The target is a putative phosphoglycerate mutase from Bacillaceae, and the binder is a nanobody.

Target sequence: MLKLYVIRHAETEWNVQQRMQGWKDSPLTETGKKHATLLHDRLRTVPFTAVYCSPSDRTKETAQIVLGQRHVPIYFDERLREIHLGDWEGKTIAEIAQVDEQNHHHFYHSPDAYKPIIGETFLDVQRRAVAAIQHIAKNHLEGHILIVTHGMVIRTLLVYWKQQTLAQLWKNSRVYGTSVTIVSFEEGKWNIECESDISHLESELTHL

Starting nanobody, numbered sequentially along its chain like the target: EVQLVESGGGLVQAGGSLRLSCVASGINANLNYAAWYRQPPGNERDWVATIYGEKILYADSVKGRFTVSRDNAKNTLYLQMNSLEPEDTATYYCWDILQIIWGQGTLVTVSS

A model of the two together, with the target as the first chain:
Amino acid sequence: MLKLYVIRHAETEWNVQQRMQGWKDSPLTETGKKHATLLHDRLRTVPFTAVYCSPSDRTKETAQIVLGQRHVPIYFDERLREIHLGDWEGKTIAEIAQVDEQNHHHFYHSPDAYKPIIGETFLDVQRRAVAAIQHIAKNHLEGHILIVTHGMVIRTLLVYWKQQTLAQLWKNSRVYGTSVTIVSFEEGKWNIECESDISHLESELTHL
Amino acid sequence: EVQLVESGGGLVQAGGSLRLSCVASGINANLNYAAWYRQPPGNERDWVATIYGEKILYADSVKGRFTVSRDNAKNTLYLQMNSLEPEDTATYYCWDILQIIWGQGTLVTVSS
């Protein structure tokens, strides 16, 4: 049995500032590092045999914290990058709504109609993300695989695993920084065992 | 943990009015970028209105009849629904766009 542990990178400065990141990057916040450390503690006993990581700085730093001192092969896979947002990258939601109102509306309210001139559609992301997990399933017959990636990648995979359409992209649970989605692959079938789980954060959120 | 709770739904006759509330709670909860959706029985969720900053957009089917407002002190988003029609019958959902969190919904039934 193959198990994939799919996590979203920890909180970044641009997450706090409500700036879209896409292929650009910003540093993890101190809160993000704390959350990644809590995830490290949660996953400490999982016998990871490989890690597949988006090549972005925020995913690399998250992976480093989550793995700690473990010596596990890390493969950087471009197919795990966040959605390319083109000219939106670095802008706040407010700025985007003013200059690109129609695509901004489609992005959230009609994802199947979102078609940027520069950047990727949600289908583009889904296709490459599915190709990445299929590659992993071909090369790993069994074991525990850590995948460190981004919010839209995870959402397009959830749509795929749940046999939803991309119009349903936003119906699934919030994908928090350091959230864990666990899926198993057996007999050619994916099974979601755990979706966007943040149990390692719950005592922290309650006390704050 | 941010949570959204909708309320104010119920049974109303056509031509009537109803005000829905969406209360946000939790750390960093706010409704500066939020939307109302509705799901008619047996159908998909439809967009109703969005507030982002100072700007409010409405679906064509509700323009002039529905009004969105926000009370920052109470972390509450409102949907004032006037001149209700049977086609407005649905479960109404609040969506926090920034947090990507949905409420559990409140049922509105408009009788003819």
């Amino acid at each position: 049995m193959l198990k994939l542990y799919v996590i979203r990178h920890a909180e970044t400065e641009w997450n706090v500032q409500q700036r879209m990141q896409g292929w650009k990057d910003s540093p993890l916040t101190e809160t993000g590092k704390k959350h990644a450390t809590l995830l490290h503690d949660r996953l400490r006993t999982v016998p990871f045999t490989a890690v597949y990581c988006s090549p972005s700085d925020r995913t690399k730093e998250t992976a480093q914290i989550v793995l700690g001192q473990r010596h596990v092969p890390i493969y950087f896979d471009e197919r795990l990058r966040e959605i390319h947002l083109g000219d939106w990258e670095g802008k706040t939601i407010a700025e985007i709504a003013q200059v690109d109102e129609q695509n901004h509306h489609h992005f959230y309210h009609s994802p199947d109609a979102y078609k940027p001139i520069i950047g990727e559609t949600f289908l583009d992301v889904q296709r490459r993300a599915v190709a990445a997990i299929q590659h992993i399933a071909k090369n790993h017959l069994e074991g525990h695989i850590l995948i460190v990636t981004h919010g839209m990648v995870i959402r397009t995979l959830l749509v795929y695993w749940k046999q939803q359409t991309l119009a349903q992209l936003w119906k699934n649970s919030r994908v928090y920084g350091t959230s864990v989605t666990i899926v198993s692959f057996e007999e050619g079938k994916w099974n979601i065992e755990c979706e966007s789980d943040i149990s390692h954060l719950e005592s922290e959120l309650t006390h704050l | 943990e941010v949570q959204l709770v909708e309320s104010g739904g119920g049974l109303v006759q056509a031509g009537g009015s109803l005000r829905l509330s969406c209360v946000a709670s939790g750390i960093n909860a706010n409704l500066n970028y939020a939307a109302w959706y509705r799901q008619p029985p047996g159908n998909e969720r439809d967009w109703v209105a969005t507030i982002y900053g100072e700007k409010i957009l409405y679906a064509d089917s509700v323009k002039g009849r529905f009004t969105v407002s926000r009370d920052n002190a109470k972390n509450t988003l409102y949907l004032q629904m006037n001149s209700l029609e049977p086609e407005d019958t649905a479960t109404y959902y609040c969506w926090d766009i920034l947090q990507i969190i949905w409420g559990q919904g409140t049922l509105v039934t408009v009788s003819s």

Nothing here has been measured in a lab: the structures are computed, and each effect is called from how a structure prediction model scores the interface.

## Trial 1: Tyr33→Leu and Gln99→Thr

The first trial combines Tyr33→Leu in CDR1 with Gln99→Thr in CDR3. Predicted binding affinity following the two mutations turns out higher than that of the starting design, so the pair is carried forward.

In the starting design, the binder's Tyr33 lies against Ile93 and Ala94 of the target, while Leu33 rests on the target's His104 instead. At position 99, the glutamine side chain's hydrogen bond to the target's Arg174 is lost, but the bond from the binder's backbone to Arg174 remains. Elsewhere, the binder's Glu44 gains a hydrogen bond to the target's Gln168. The smaller side chains may simply fit more easily here, though the trial cannot say which mutation helps.

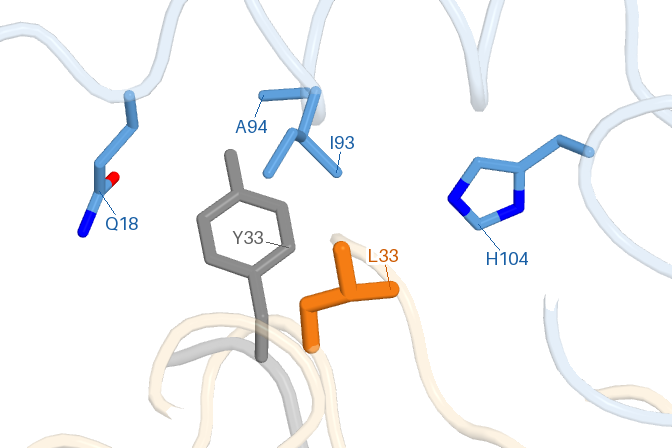
Close-up of Tyr33→Leu, with the old side chain in gray, the new one in orange and the target's Gln18, Ile93, Ala94 and His104 in blue. Only one of the repeated predictions is pictured each time, with dashes for its possible hydrogen bonds; the text follows the consensus of the predictions, so the two can differ.

## Trial 2: Leu98→Pro

This trial makes a single mutation in CDR3, Leu98→Pro. The complex formed by the target and the binder bearing Leu98→Pro is predicted to be tighter than with the current lead, and the proline is kept.

The contacts do not explain this. Leu98 sits against the target's Gln18 and Ile93, and Pro98 keeps only Gln18. The binder's Thr50 also loses its packing against the target's His109, although its hydrogen bond there stays. On contacts alone, one would expect a loss. Proline is more rigid than leucine, so a steadier loop is a possible reason, but the contacts cannot confirm it.

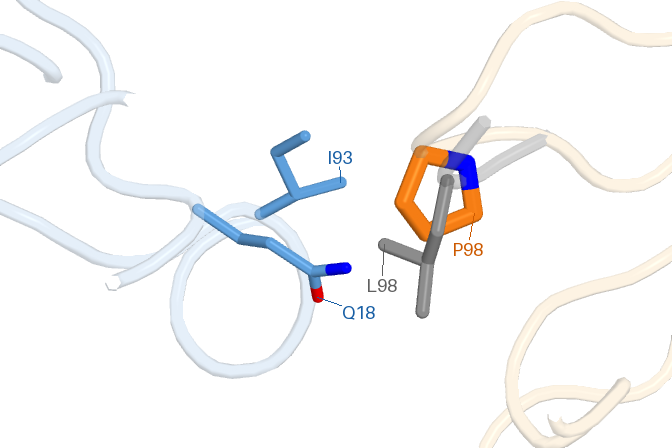
Close-up of Leu98→Pro, with the target's Gln18 and Ile93.

## Trial 3: Leu33→Pro and Ile100→Leu

Here Leu33→Pro in CDR1 is paired with Ile100→Leu in CDR3. When both are introduced, the complex with the target is predicted to be tighter, and the double mutant becomes the current lead.

Pro33 touches the same two target residues as Leu33 did, Ile93 and His104. Leu100 keeps the contact that Ile100 made with the target's Trp170 and adds one with Tyr108. Nearby, the binder's Pro98 now reaches Ile93 as well as Gln18. A likely reason is the extra nonpolar contact around Ile93 and Tyr108, but the two mutations arrive together and neither can be credited alone.

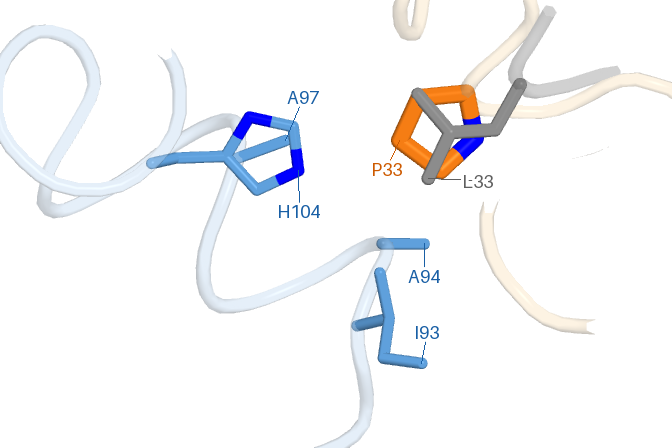
Close-up of Leu33→Pro, with the target's Ile93, Ala94, Ala97 and His104.

## Trial 4: Asn28→Pro and Asn32→Thr

Both mutations fall in CDR1: Asn28→Pro and Asn32→Thr. Predicted binding affinity following this pair turns out far lower, and the current lead stays as it was.

In the lead, the backbone of the binder's Asn28 hydrogen-bonds to the target's Gln18, whereas Asn32 makes only marginal contact with Ala94. Neither replacement holds a lasting contact with the target. The losses spread further: the binder's Glu44 gives up its salt bridge with Lys171, and Tyr52 leaves Glu101 and moves onto His104. The loss of polar and charged contacts probably contributes, although the share of each mutation is unknown.

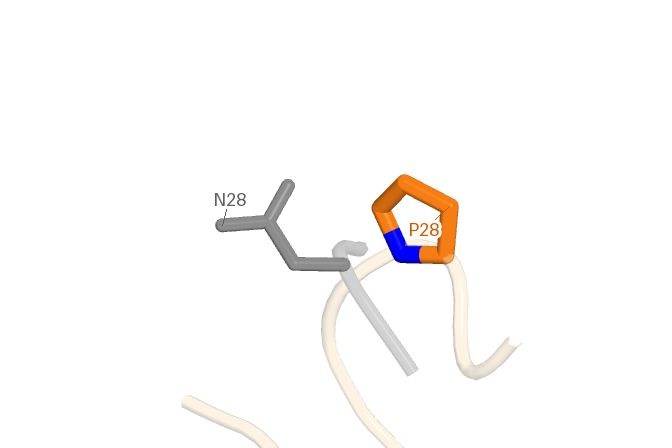
Close-up of Asn28→Pro, with the old binder laid onto the new pose and no target residue close enough to be drawn.

## Trial 5: Gly53→Ser and Pro98→Leu

Gly53→Ser in CDR2 is tried with Pro98→Leu in CDR3, which restores the starting residue at position 98. The complex formed by the target and the binder bearing both is predicted to be much looser than with the current lead, so neither mutation is kept.

Gly53 only grazes the target's Gln98, and Ser53 has no steady contact at all. Leu98 keeps Gln18 but loses Ile93. The binder's Asn28 loses its backbone hydrogen bond to Gln18, Pro33 loses Ile93, and Tyr52 exchanges its hydrogen bond to Glu101 for packing against His104. These losses fit the result, but do not show which mutation causes them.

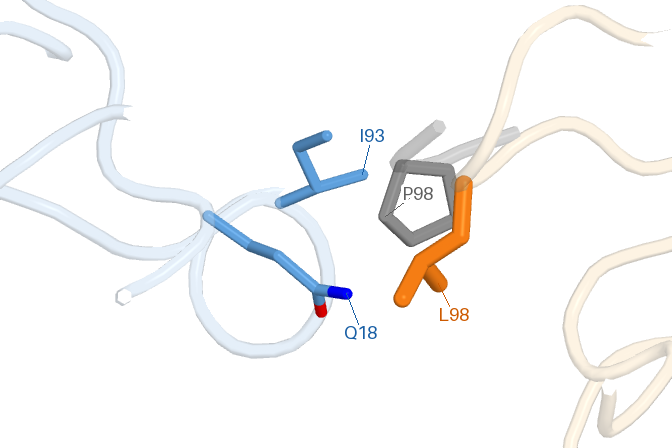
Close-up of Pro98→Leu, with the target's Gln18 and Ile93.

## Trial 6: Lys55→Leu and Pro98→Leu

Pro98→Leu appears again, now with Lys55→Leu in CDR2. When the two are introduced, the complex with the target is predicted to be much weaker, and the lead is unchanged.

In the lead, the binder's Lys55 forms a salt bridge with the target's Glu101, and Pro98 touches Gln18 and Ile93. With both leucines, the model no longer settles on a reliable placement, so no new contacts can be read. Leucine has no charge with which to answer Glu101, which is a plausible part of the loss. The change at position 98 may contribute too.

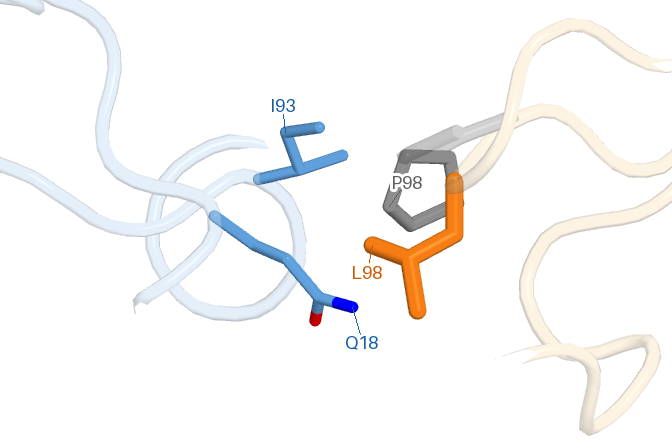
Close-up of Pro98→Leu, with the target's Gln18 and Ile93.

## Trial 7: Leu100→Trp and Ile101→Tyr

Two neighbors in CDR3 become large aromatics: Leu100→Trp and Ile101→Tyr. Predicted binding affinity following this pair turns out far lower, and the lead stays in place.

Leu100 rests on the target's Tyr108 and Trp170, and Ile101 on Arg174. Once both are replaced, the model offers no trustworthy pose. The added bulk may be more than this part of the interface can take, but the trial does not reveal which residue is at fault.

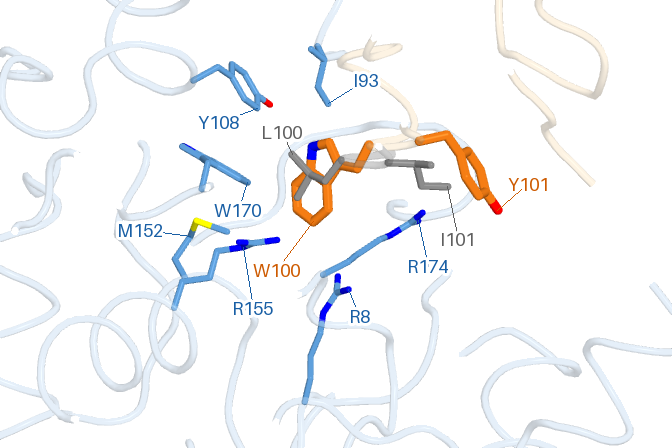
Close-up of Leu100→Trp and Ile101→Tyr, with the target's Arg8, Ile93, Tyr108, Met152, Arg155, Trp170 and Arg174.

## Trial 8: Asn28→Leu and Thr99→Asp

This trial joins Asn28→Leu in CDR1 to Thr99→Asp in CDR3. The complex formed by the target and the binder bearing them is predicted to be much looser than with the current lead, and both are dropped.

Asn28 and Thr99 each use their backbone to hydrogen-bond to the target, the first to Gln18 and the second to Arg174. Neither bond depends directly on the side chain, and a negative aspartate near Arg174 might even look attractive. Yet the predicted placement becomes unreliable, and the known contacts do not explain why.

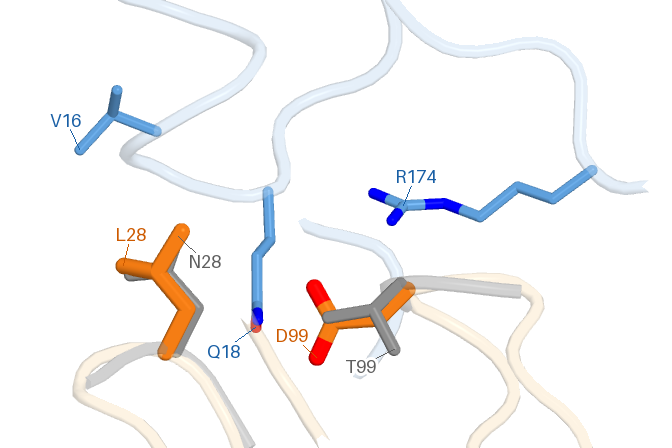
Close-up of Asn28→Leu and Thr99→Asp, with the variant laid onto the earlier design's pose and the target's Val16, Gln18 and Arg174.

## Trial 9: Gly53→Arg and Trp95→Asp

Gly53→Arg in CDR2 comes with Trp95→Asp in CDR3. When they are introduced, the complex with the target is predicted to be much weaker, so the lead is retained.

The binder's Trp95 lies against three target residues, Tyr108, His109 and Trp170, while Gly53 only grazes Gln98. The variant has no dependable pose. A small, charged aspartate cannot replace the broad aromatic surface of tryptophan, which probably accounts for part of the loss. The effect of Arg53 cannot be separated from it.

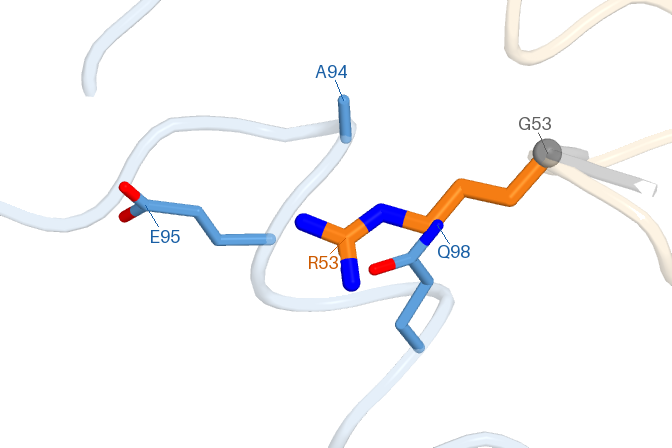
Close-up of Gly53→Arg, with the variant laid onto the earlier design's pose and the target's Ala94, Glu95 and Gln98.

## Trial 10: Gly53→Thr and Pro98→Ser

The same two loops are changed again, with Gly53→Thr in CDR2 and Pro98→Ser in CDR3. Predicted binding affinity following these mutations turns out far lower, and the lead does not change.

Thr53 finds no steady contact. Ser98 still lies near the target's Gln18 and Ile93 but meets them only weakly, as might be expected of a smaller, more polar side chain. The binder's Tyr52 also leaves Glu101, losing both its hydrogen bond and its packing there, and turns to His104. Which mutation drives that shift is unclear.

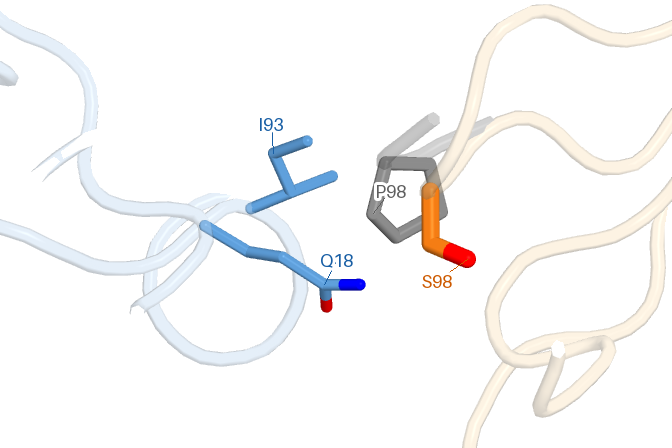
Close-up of Pro98→Ser, with the target's Gln18 and Ile93.

## Trial 11: Leu57→Met and Leu100→Glu

Leu57→Met in CDR2 is combined with Leu100→Glu in CDR3. The complex formed by the target and the binder bearing both is predicted to be tighter than with the current lead, and the pair is carried forward.

Leu57 has only a slight contact with the target's His105, whereas Met57 packs against it properly. Glu100 gives up Tyr108 but keeps Trp170 and forms a salt bridge with the target's Arg155. In the framework, the binder's Arg45 now rests on Lys171, while Glu44 loses its salt bridge with that residue. The new pairing of opposite charges at Arg155 is a likely benefit, though Met57 may share the credit.

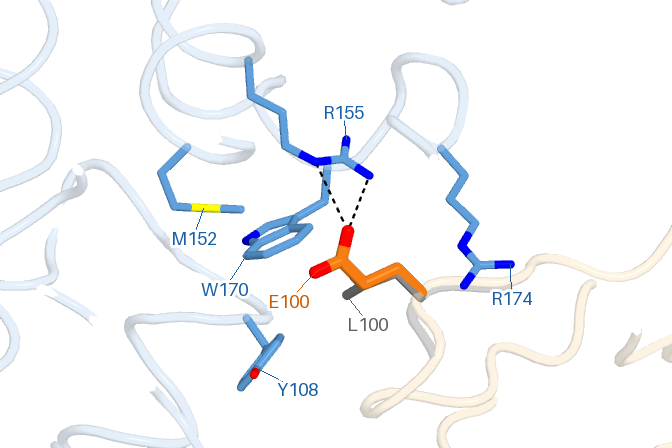
Close-up of Leu100→Glu, with the target's Tyr108, Met152, Arg155, Trp170 and Arg174.

## Trial 12: Ile97→Val

A single mutation in CDR3, Ile97→Val, trims the side chain slightly. When it is introduced, the complex with the target is predicted to be no different, so the lead keeps its isoleucine.

Both residues pack against the target's Tyr108, and no other contact changes. Valine is nonpolar like isoleucine and only a little smaller, which probably explains the even result.

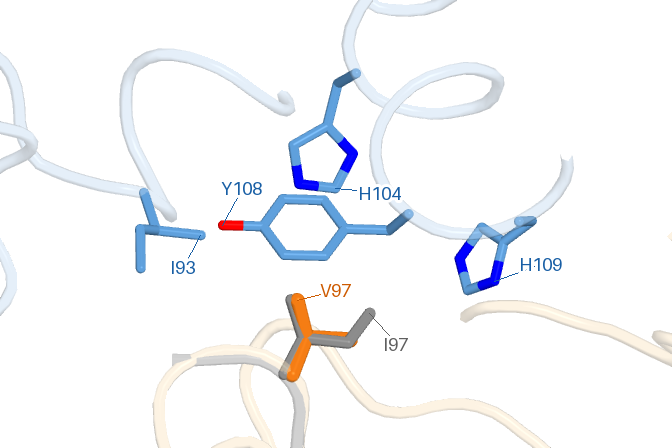
Close-up of Ile97→Val, with the target's Ile93, His104, Tyr108 and His109.

## Trial 13: Pro98→Tyr

Position 98 in CDR3 is now changed alone, by Pro98→Tyr. Predicted binding affinity following this mutation turns out far lower, and the proline stays.

Judged by its own contacts, Tyr98 looks good: it still meets the target's Gln18 and Ile93, and its side chain adds a hydrogen bond to the backbone of Ala94. The binder's Thr50 also regains packing against His109. The cost appears in CDR1, where Asn28 loses its backbone hydrogen bond to Gln18 and Pro33 loses both Ile93 and His104. The larger side chain may be displacing that loop.

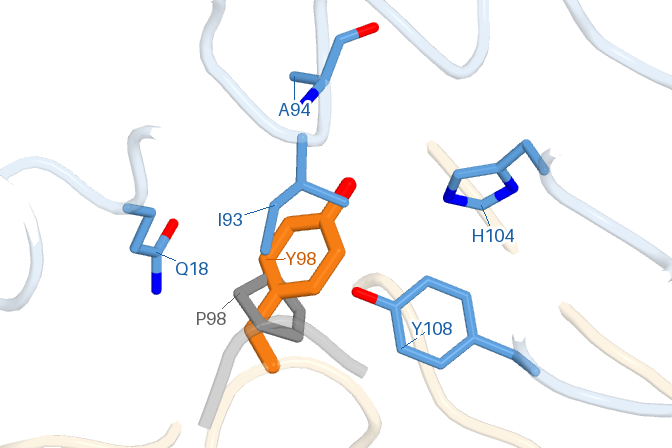
Close-up of Pro98→Tyr, with the target's Gln18, Ile93, Ala94, His104 and Tyr108.

## Trial 14: Pro98→Leu and Glu100→Asp

Two CDR3 positions change together, Pro98→Leu and Glu100→Asp. The complex formed by the target and the binder bearing them is predicted to be much looser than with the current lead, and neither is adopted.

In the lead, Glu100 pairs with the target's Arg155 and rests on Trp170, while Pro98 touches Gln18 and Ile93. The variant has no reliable placement. Aspartate carries the same charge as glutamate but is shorter, so it may reach Arg155 less well. Leu98 could equally be responsible.

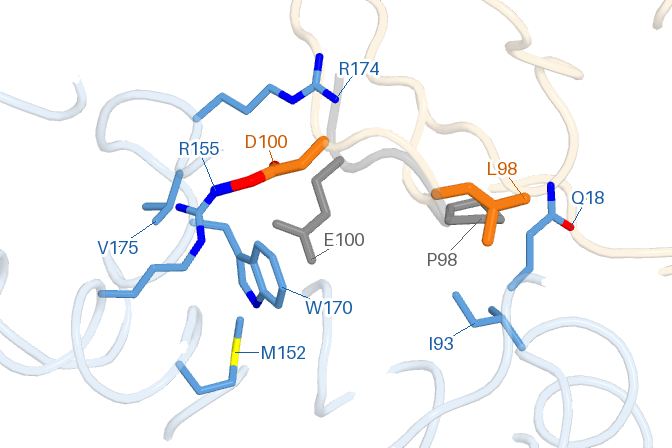
Close-up of Glu100→Asp and Pro98→Leu, with the target's Gln18, Ile93, Met152, Arg155, Trp170, Arg174 and Val175.

## Trial 15: Pro98→Thr

The last trial changes position 98 alone once more, by Pro98→Thr. When this mutation is introduced, the complex with the target is predicted to be weaker, plainly though not drastically, and the lead stands.

Thr98 keeps Gln18 but loses Ile93. As with tyrosine, Thr50 regains packing against His109, while Asn28 loses its bond to Gln18 and Pro33 loses Ile93 and His104. Threonine is far smaller than tyrosine, so bulk alone cannot explain the CDR1 losses. Proline itself seems to suit this position.

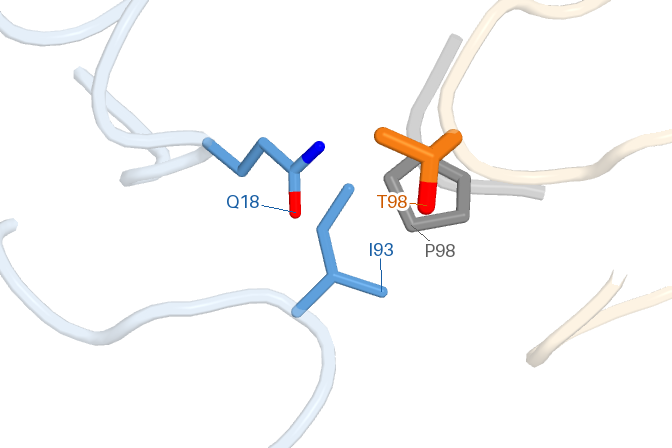
Close-up of Pro98→Thr, with the target's Gln18 and Ile93.

## The final design

The best design is the lead from trial 11, predicted to bind far better than the starting nanobody. It carries Tyr33→Pro, Leu57→Met, Leu98→Pro, Gln99→Thr and Ile100→Glu.

Final nanobody sequence: EVQLVESGGGLVQAGGSLRLSCVASGINANLNPAAWYRQPPGNERDWVATIYGEKIMYADSVKGRFTVSRDNAKNTLYLQMNSLEPEDTATYYCWDIPTEIWGQGTLVTVSS

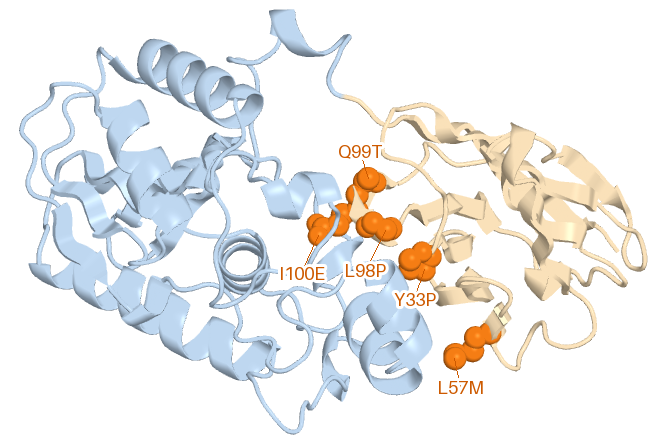
The whole final complex, with the target in pale blue, the binder in pale orange and the side chains that differ from the start as orange spheres.

## What this target wants from a binder

The predictions favor proline at position 98 of the binder. It improves on leucine when changed alone, and tyrosine and threonine each do worse alone. Serine and further leucine variants also fail, but always with a partner mutation. A replacement should be judged by whether CDR1 keeps its hold on Gln18, Ile93 and His104, not only by its own contacts.

At position 100, a negative side chain long enough to reach Arg155 while resting on Trp170 looks best. Glutamate does this, while aspartate and tryptophan appear only in failed pairs. Position 97 wants a modest nonpolar side chain against Tyr108, and isoleucine and valine serve equally well.

Other lessons are more tentative, because the mutations came in pairs. Trp95 is probably best left as a large aromatic against Tyr108, His109 and Trp170, and Lys55 as a positive partner for Glu101. Small, nonpolar proline at position 33 and methionine at position 57 belong to improved designs. Replacing Gly53 or Asn28 has coincided only with large predicted losses, so both are safer left alone.